Reading a nanobody interface through its mutations

The target is a YD repeat-containing protein from Pseudomonas, possibly a single domain of it. The site is a broad surface of strands and connecting loops that mixes acidic, aromatic and aliphatic side chains.

Target sequence: MAALAQVCTEGGHYRWQTLGDKPRVVEHWTSDGEHYHFRYDLDSRTSWATDVLGRELEVRYNADHRVVASRDYGGERYAIELDEHGNMVGLTLPDGNRLQFKYDEFSRLLEETDPLGRKTTYEYHHLTTLVTQVSYPDGSTWRARYDDKGNLLAEFDALGQMTDT

Starting nanobody: QVQLVESGGGLVQAGGSLRLSCGASGTIAGFIFLGWYRQASGKQRELVASIISSGGTYYADSVKGRFTISRDNAKNTVYLQMNSLKPEDTAVYYCKALKLSSTLLFSYWGQGTQVTVSS

Here is the predicted structure of the unmutated complex.
């Protein structure tokens, strides 16, 4: 799973370190400014992700190394379902809603489906993880344009009206 | 770096209304959940209302029928319209967002805005 994430060179980057019997991600960053550091406790099957503000997300995984739960720094708990490739295909939110997800061959999110079968879809800038369009079930969209370096140039509403960035 | 900024809190008499806003300081593309939580003095933080990207909403029983959550995708903003306010609605209100990027879940909390409902 993590090797597939490195195919997306500008939108998602991982640094690896051998911990125990496997290489594990110790750092992840994206061109839109997300940056996480990870630490692991292999005995309790727990990991933590710390963002640029020092905020920590706790993740529990099972004996098959699949994430089964997480808790954010505000104490909220999530139930998580992964496929064989490590993609999050199911998420149970604190409000009880369950979302389902589909991905392309580069593990980029293509589609999410709510409990009523309504779908939100995503499009990307070339082979990056920079989202160029989100399409909502009501027909509205959010769209974005980027320069060759991945900097956000413009955002657009459903009527094509540009909003400043 | 995504930051959430709440606004619209303040003092209001019972029976009154307030509208809270939560704006993101960066792009919010990929946010699958936006929600409002509140924490009254001496109590645990509770989920008040939420909206997922499809438009599906949730409301706590204590606010159902009085509060309405909405999302303006073009402005990257979520709103909480609070009507028929009661003294027991007094709390710090927090905005929360979840973003799914690749296979990682990112969580963001706002700083909070005080809502005080006088009797």
């Amino acid at each position: 799973m993590a090797a597939l994430a490195q195919v997306c060179t500008e939108g998602g980057h991982y640094r690896w370190q051998t911990l125990g019997d496997k290489p594990r991600v110790v750092e992840h960053w994206t061109s839109d400014g997300e940056h996480y550091h990870f630490r692991y406790d292999l005995d309790s099957r727990t990991s933590w992700a710390t963002d640029v503000l020092g905020r920590e997300l706790e993740v529990r995984y099972n004996a098959d190394h699949r994430v089964v739960a997480s808790r954010d720094y505000g104490g909220e708990r999530y139930a998580i379902e992964l496929d064989e490739h490590g993609n999050m295909v199911g998420l149970t939110l604190p409000d009880g809603n369950r979302l389902q997800f589909k991905y392309d061959e580069f593990s980029r999110l293509l589609e999410e489906t709510d409990p009523l079968g309504r779908k939100t879809t995503y499009e990307y800038h070339h082979l990056t993880t920079l989202v160029t369009q989100v399409s909502y079930p009501d027909g509205s969209t959010w769209r974005a344009r980027y320069d060759d370096k991945g900097n956000l140039l413009a955002e657009f509403d459903a009527l094509g009206q540009m909003t400043d960035t | 770096q995504v930051q959430l900024v709440e606004s619209g809190g303040g003092l209001v008499q019972a029976g009154g209304s307030l509208r809270l806003s939560c704006g993101a300081s960066g792009t919010i593309a990929g946010f699958i959940f936006l929600g409002w939580y509140r924490q009254a003095s001496g109590k645990q933080r509770e989920l008040v209302a939420s909206i997922i990207s499809s438009g599906g909403t949730y409301y706590a029983d204590s606010v159902k029928g009085r509060f309405t959550i909405s999302r303006d995708n073009a402005k990257n903003t979520v709103y909480l319209q609070m009507n028929s306010l009661k003294p027991e609605d007094t709390a710090v209100y927090y905005c929360k967002a979840l973003k799914l990027s690749s296979t990682l879940l990112f969580s963001y909390w706002g700083q909070g805005t005080q809502v005080t409902v006088s009797s």

All structures and binding effects here are predicted by computation, and none has been measured. Residues are numbered sequentially along each chain, without an antibody numbering scheme. Each variant is made from and compared with the reference, the best design up to that point.

1. Q: What does T103S do in CDR3? A: It is expected to hurt. Binder Thr103 rests against target Asn87 and Ser107. Serine, one methyl group smaller, hydrogen bonds to Asn87 and touches target Tyr103 instead of Ser107, while binder Trp109 loses contact with target Glu76. The new bond apparently does not make up for the lost packing in this setting.

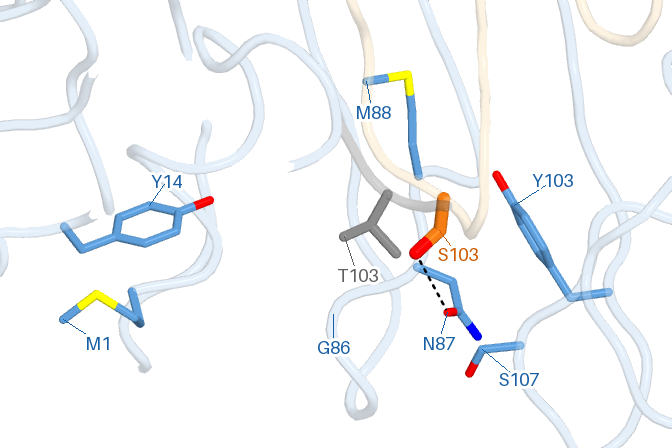
T103S near target Asn87, Tyr103 and Ser107, with the old side chain gray, the new one orange and target residues blue. Dashes in these pictures mark polar contacts in a single prediction; the text goes by what most predictions agree on, which may be fewer bonds.

2. Q: How does S53I in CDR2 fare with L98Y and S107P in CDR3? A: Predicted affinity is much lower, and no reliable pose emerges. In the reference, binder Ser53 and Ser107 hydrogen bond to target Glu112 and Asp72, respectively, and binder Leu98 lies against target Tyr78. Isoleucine and proline lack the hydroxyls for those bonds, and tyrosine adds bulk, but their effects cannot be separated.

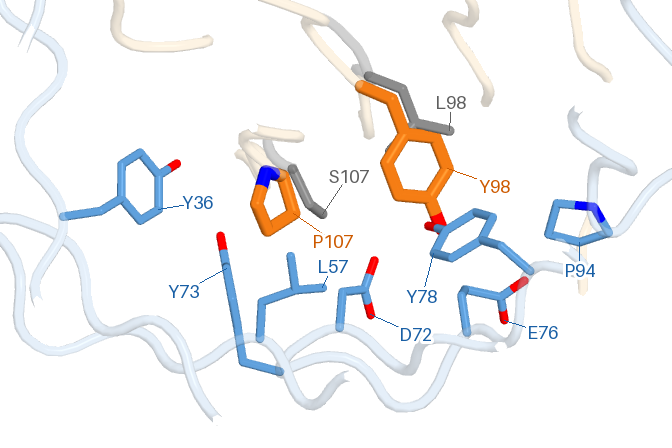
S107P and L98Y overlaid on the reference pose, near target Asp72, Glu76 and Tyr78.

3. Q: What follows from S101T in CDR3? A: The mutation is computed to be unfavorable. Binder Ser101 only grazes target Thr30, and threonine makes no lasting contact. Binder Lys96 gains a salt bridge to target Glu76, but binder Ile32, Leu100 and Thr103 lose contact with target Glu112, Leu109 and Asn87, respectively. The branched side chain may disturb how the loop sits.

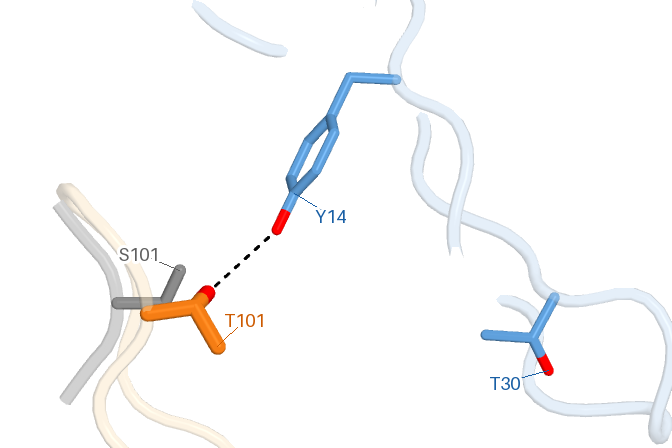
S101T beside target Tyr14 and Thr30.

4. Q: What if CDR3 takes L100Y, L104V and S107D together? A: This variant is expected to be a far weaker binder, with no dependable placement. Binder Leu100 normally nestles among target Met88, Phe101 and Leu109, and binder Leu104 meets target His28 and Phe38. Tyrosine could crowd the first patch, valine could fall short of the second, and aspartate at 107 could repel target Asp72. Any of these might contribute.

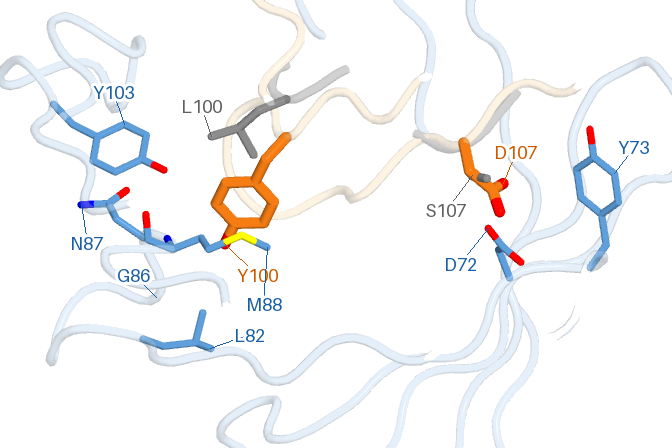
L100Y and S107D overlaid on the reference pose, near target Asp72, Asn87 and Met88.

5. Q: How do I32Y, S54T and Y108S, one in each CDR, affect binding? A: They are expected to hurt badly, leaving the pose uncertain. In the reference, binder Ile32 sits against target Leu99, Phe101 and Glu112, while binder Ser54 and Tyr108 hydrogen bond to target Asp114 and Glu34, respectively. The variant enlarges positions 32 and 54 and removes the long reach of 108, so no single cause stands out.

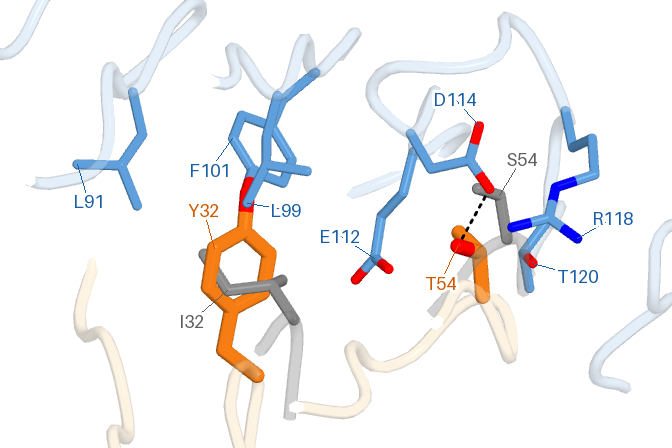
S54T and I32Y near target Leu99, Phe101, Glu112 and Asp114.

6. Q: What does S54Y do alone in CDR2? A: Predicted affinity falls sharply, and the nanobody finds no convincing position. Binder Ser54 fits against target Asp114 and Pro137, hydrogen bonding to the aspartate. Tyrosine also has a hydroxyl, but carries it at the end of a large ring, which probably cannot reproduce that close fit.

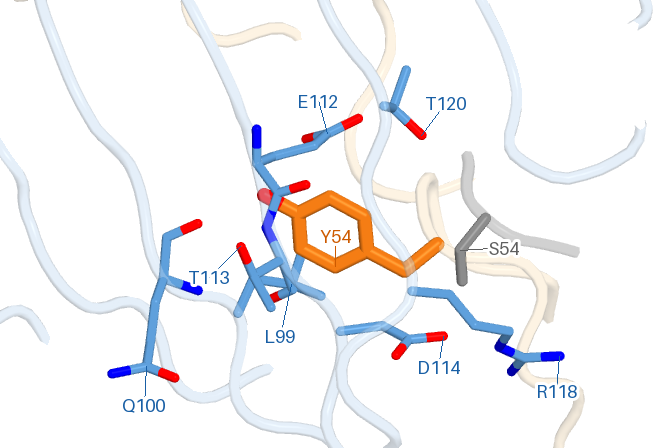
S54Y overlaid on the reference pose, near target Glu112, Asp114 and Arg118.

7. Q: What happens when S54Y is joined by I32H in CDR1 and G56Y in CDR2? A: The set is computed to be strongly unfavorable, with no trustworthy pose. Histidine brings a polar ring to the largely hydrophobic spot held by binder Ile32, and tyrosine replaces binder Gly56, which just brushes target Arg118. Since S54Y alone is so costly, this says little about the other two.

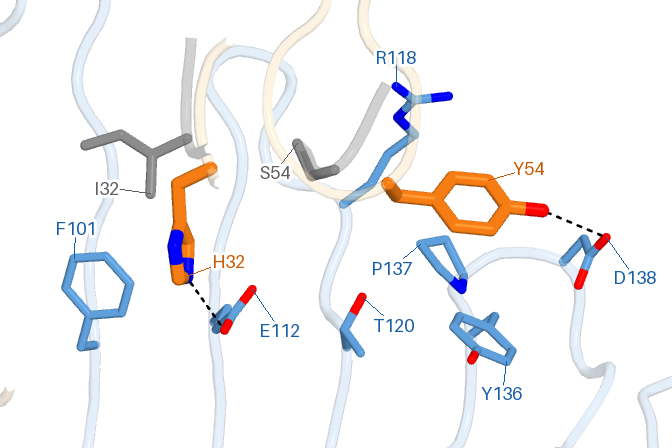
S54Y and I32H near target Phe101, Glu112 and Pro137.

8. Q: How does S54G in CDR2 combine with S102P and T103S in CDR3? A: A much weaker binder is expected, and its placement is unresolved. Glycine removes the hydroxyl that binder Ser54 offers target Asp114. Proline constrains the backbone at binder Ser102, which only skims target Tyr14, Tyr103 and Ser107. Either could add to the cost seen with T103S alone.

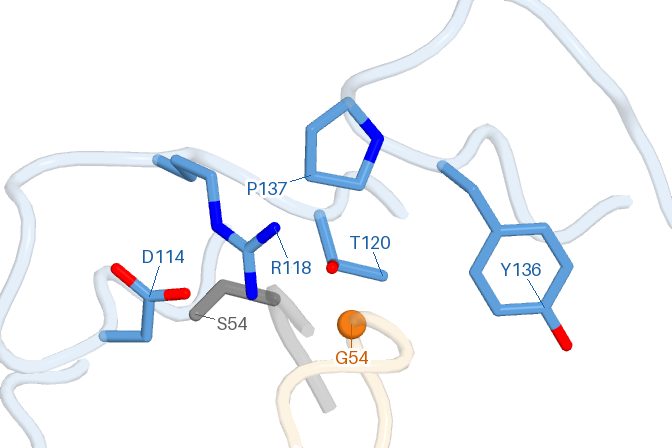
S54G near target Asp114, Thr120 and Pro137.

9. Q: What about F31L and I32K in CDR1 with S54D in CDR2? A: Predicted affinity is far lower, and no pose is well supported. Binder Phe31 has no stable target contact to lose. Lysine at 32 could pair with target Glu112, but would bring charge beside target Leu99 and Phe101, while aspartate at 54 would face the like charge of target Asp114. These are plausible costs, though none is isolated.

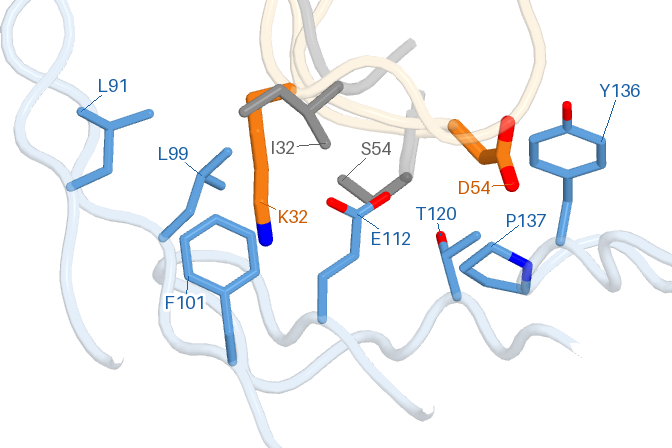
S54D and I32K overlaid on the reference pose, near target Leu99, Phe101, Glu112 and Pro137.

10. Q: How does F31L fare with L98G and S101D in CDR3? A: The combination is expected to hurt greatly, and yields no reliable complex. Glycine removes the side chain that binder Leu98 lays against target Tyr78, and may loosen the loop. Aspartate adds charge at binder position 101, where even threonine is unfavorable. The share of each mutation is unknown.

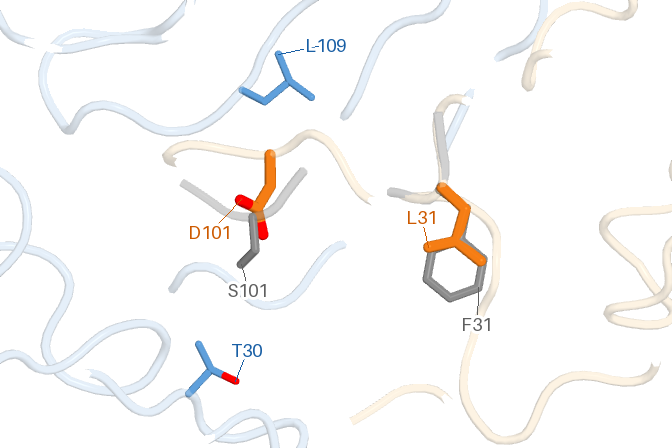
S101D and F31L overlaid on the reference pose, near target Thr30 and Leu109.

11. Q: What comes of G56L and Y58N in CDR2 with T103S in CDR3? A: This variant is expected to be a stronger binder, and becomes the reference with all three mutations. Where binder Gly56 only brushed target Arg118, leucine reaches the hydrophobic target residues Pro115 and Leu116. Binder Asn58 gives up the tyrosine's contact with target Asp95 and lightly touches target Asn97, while binder Ser103 hydrogen bonds to the backbone of target Gly86. Elsewhere, binder Lys96 gains a salt bridge to target Glu76, and binder Leu47 and Leu100 lose contact with target Asp95 and Leu109, respectively. Since T103S alone is unfavorable, the CDR2 pair probably supplies the gain or changes how the serine fits.

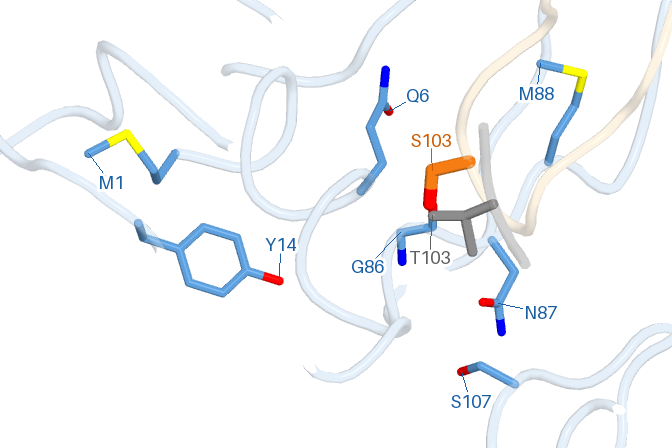
T103S near target Gly86, Asn87 and Ser107.

12. Q: What does K96A do at the base of CDR3? A: It is computed to be highly unfavorable. Binder Lys96 forms salt bridges with target Asp72 and Glu76 and a hydrogen bond with target Tyr78, and alanine keeps none of them. The pose shifts, giving new contacts with target Pro94 and Asp95 but breaking hydrogen bonds to target Gly86 and Tyr73. The lysine's charge and length appear to anchor the nanobody on this acidic patch.

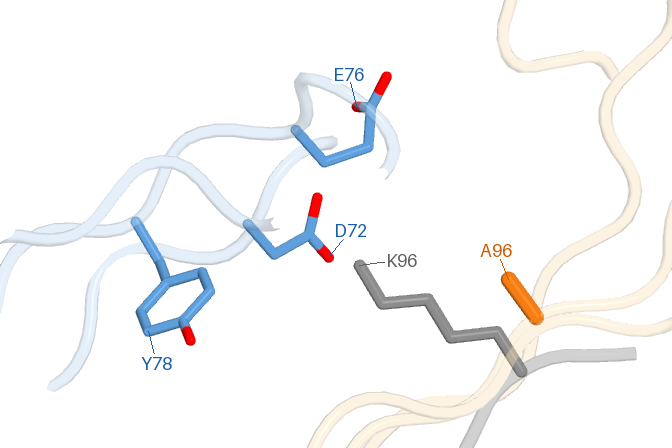
K96A facing target Asp72, Glu76 and Tyr78.

13. Q: What results from A29P in CDR1 with S53G and G55S in CDR2? A: Predicted affinity is much lower. Binder Pro29 keeps the alanine's contact with target Trp142 and adds target Tyr122 and Val131, while position 55 still only grazes target Arg118. Glycine at 53 loses the hydrogen bond to target Glu112, and binder Ser54 loses its bond to target Asp114. Binder Ile52 gains contacts around target Leu93, which binder Phe33 leaves. The lost hydrogen bonds may outweigh the added packing, though no mutation is tested alone.

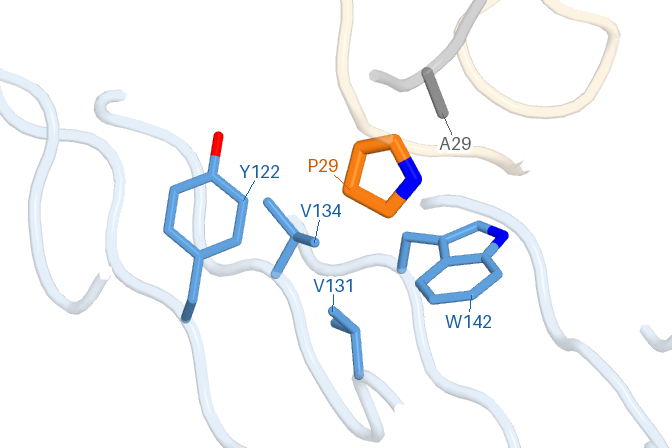
A29P near target Tyr122, Val131 and Trp142.

14. Q: How does S107N in CDR3 compare with the reference? A: It is expected to be a weaker binder. Binder Ser107 hydrogen bonds to target Asp72, whereas asparagine merely grazes target Tyr78. Binder Trp109 also loses its hold on target Tyr73 and Gly74, and binder Ser103 its bond to target Gly86. Asparagine can donate hydrogen bonds, but its longer side chain seems to miss the geometry serine provides.

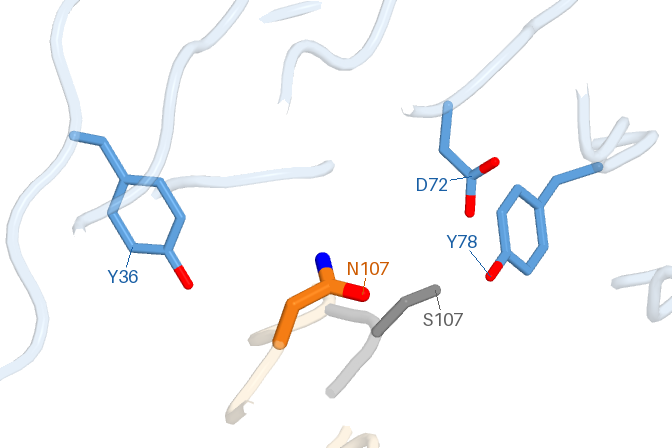
S107N near target Tyr36, Asp72 and Tyr78.

15. Q: What does G30I do in CDR1? A: It is expected to help, and is carried forward. Binder Gly30 has no lasting target contact, while isoleucine settles against target Val131. Binder Thr27 also picks up target Trp142, and binder Ser53 touches target Thr120 and hydrogen bonds to target Tyr122. The hydrophobic side chain probably fills unused space and may steady the neighboring loops.

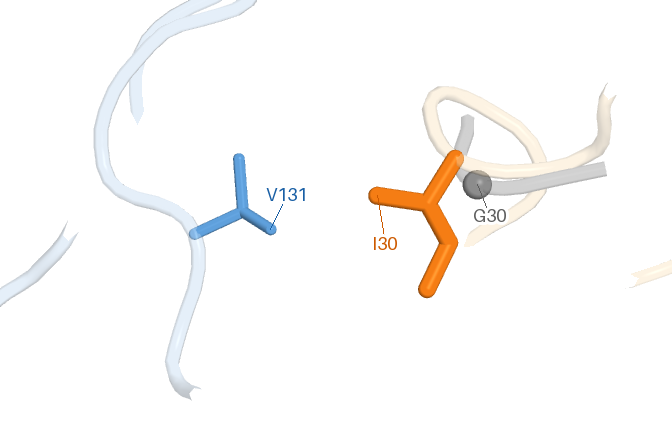
G30I beside target Val131.

The best design is variant 15, carrying G30I, G56L, Y58N and T103S. Its predicted affinity is far higher than that of the starting nanobody, although confidence in the modelled interface is only moderate.

Final sequence: QVQLVESGGGLVQAGGSLRLSCGASGTIAIFIFLGWYRQASGKQRELVASIISSGLTNYADSVKGRFTISRDNAKNTVYLQMNSLKPEDTAVYYCKALKLSSSLLFSYWGQGTQVTVSS

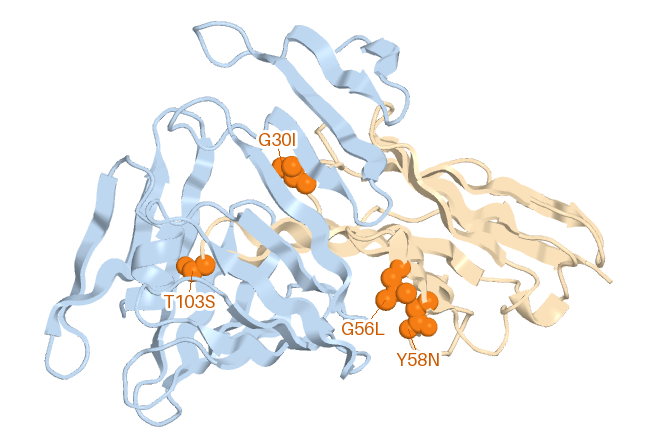
The whole final complex, with the target pale blue, the binder pale orange and the side chains that differ from the start as orange spheres.

Against this target, the predictions favor closely fitted partners for its acidic residues. Binder Lys96 supplies a long, positive side chain to target Asp72 and Glu76. Binder serines 53, 54 and 107 supply small hydroxyl groups to target Glu112, Asp114 and Asp72, respectively, with the evidence for 53 coming only from combined mutations. In the final model, binder Tyr37 and Trp109 also engage target Glu76, and binder Asn58 hydrogen bonds to target Asp95.

Around these polar contacts, the predictions favor aliphatic side chains on hydrophobic patches. Binder Ile30 meets target Val131, and binder Leu56 meets target Pro115 and Leu116, though only Ile30 is tested alone. Binder Ile32 and Leu100 cover target Phe101, while binder Leu98 and Leu105 cover target Tyr78. The predictions argue against removing the lysine at binder position 96, placing a large ring at 54, or enlarging the serines at 101 and 107. Acidic side chains facing the target's aspartates also look risky, although they appear only alongside other mutations.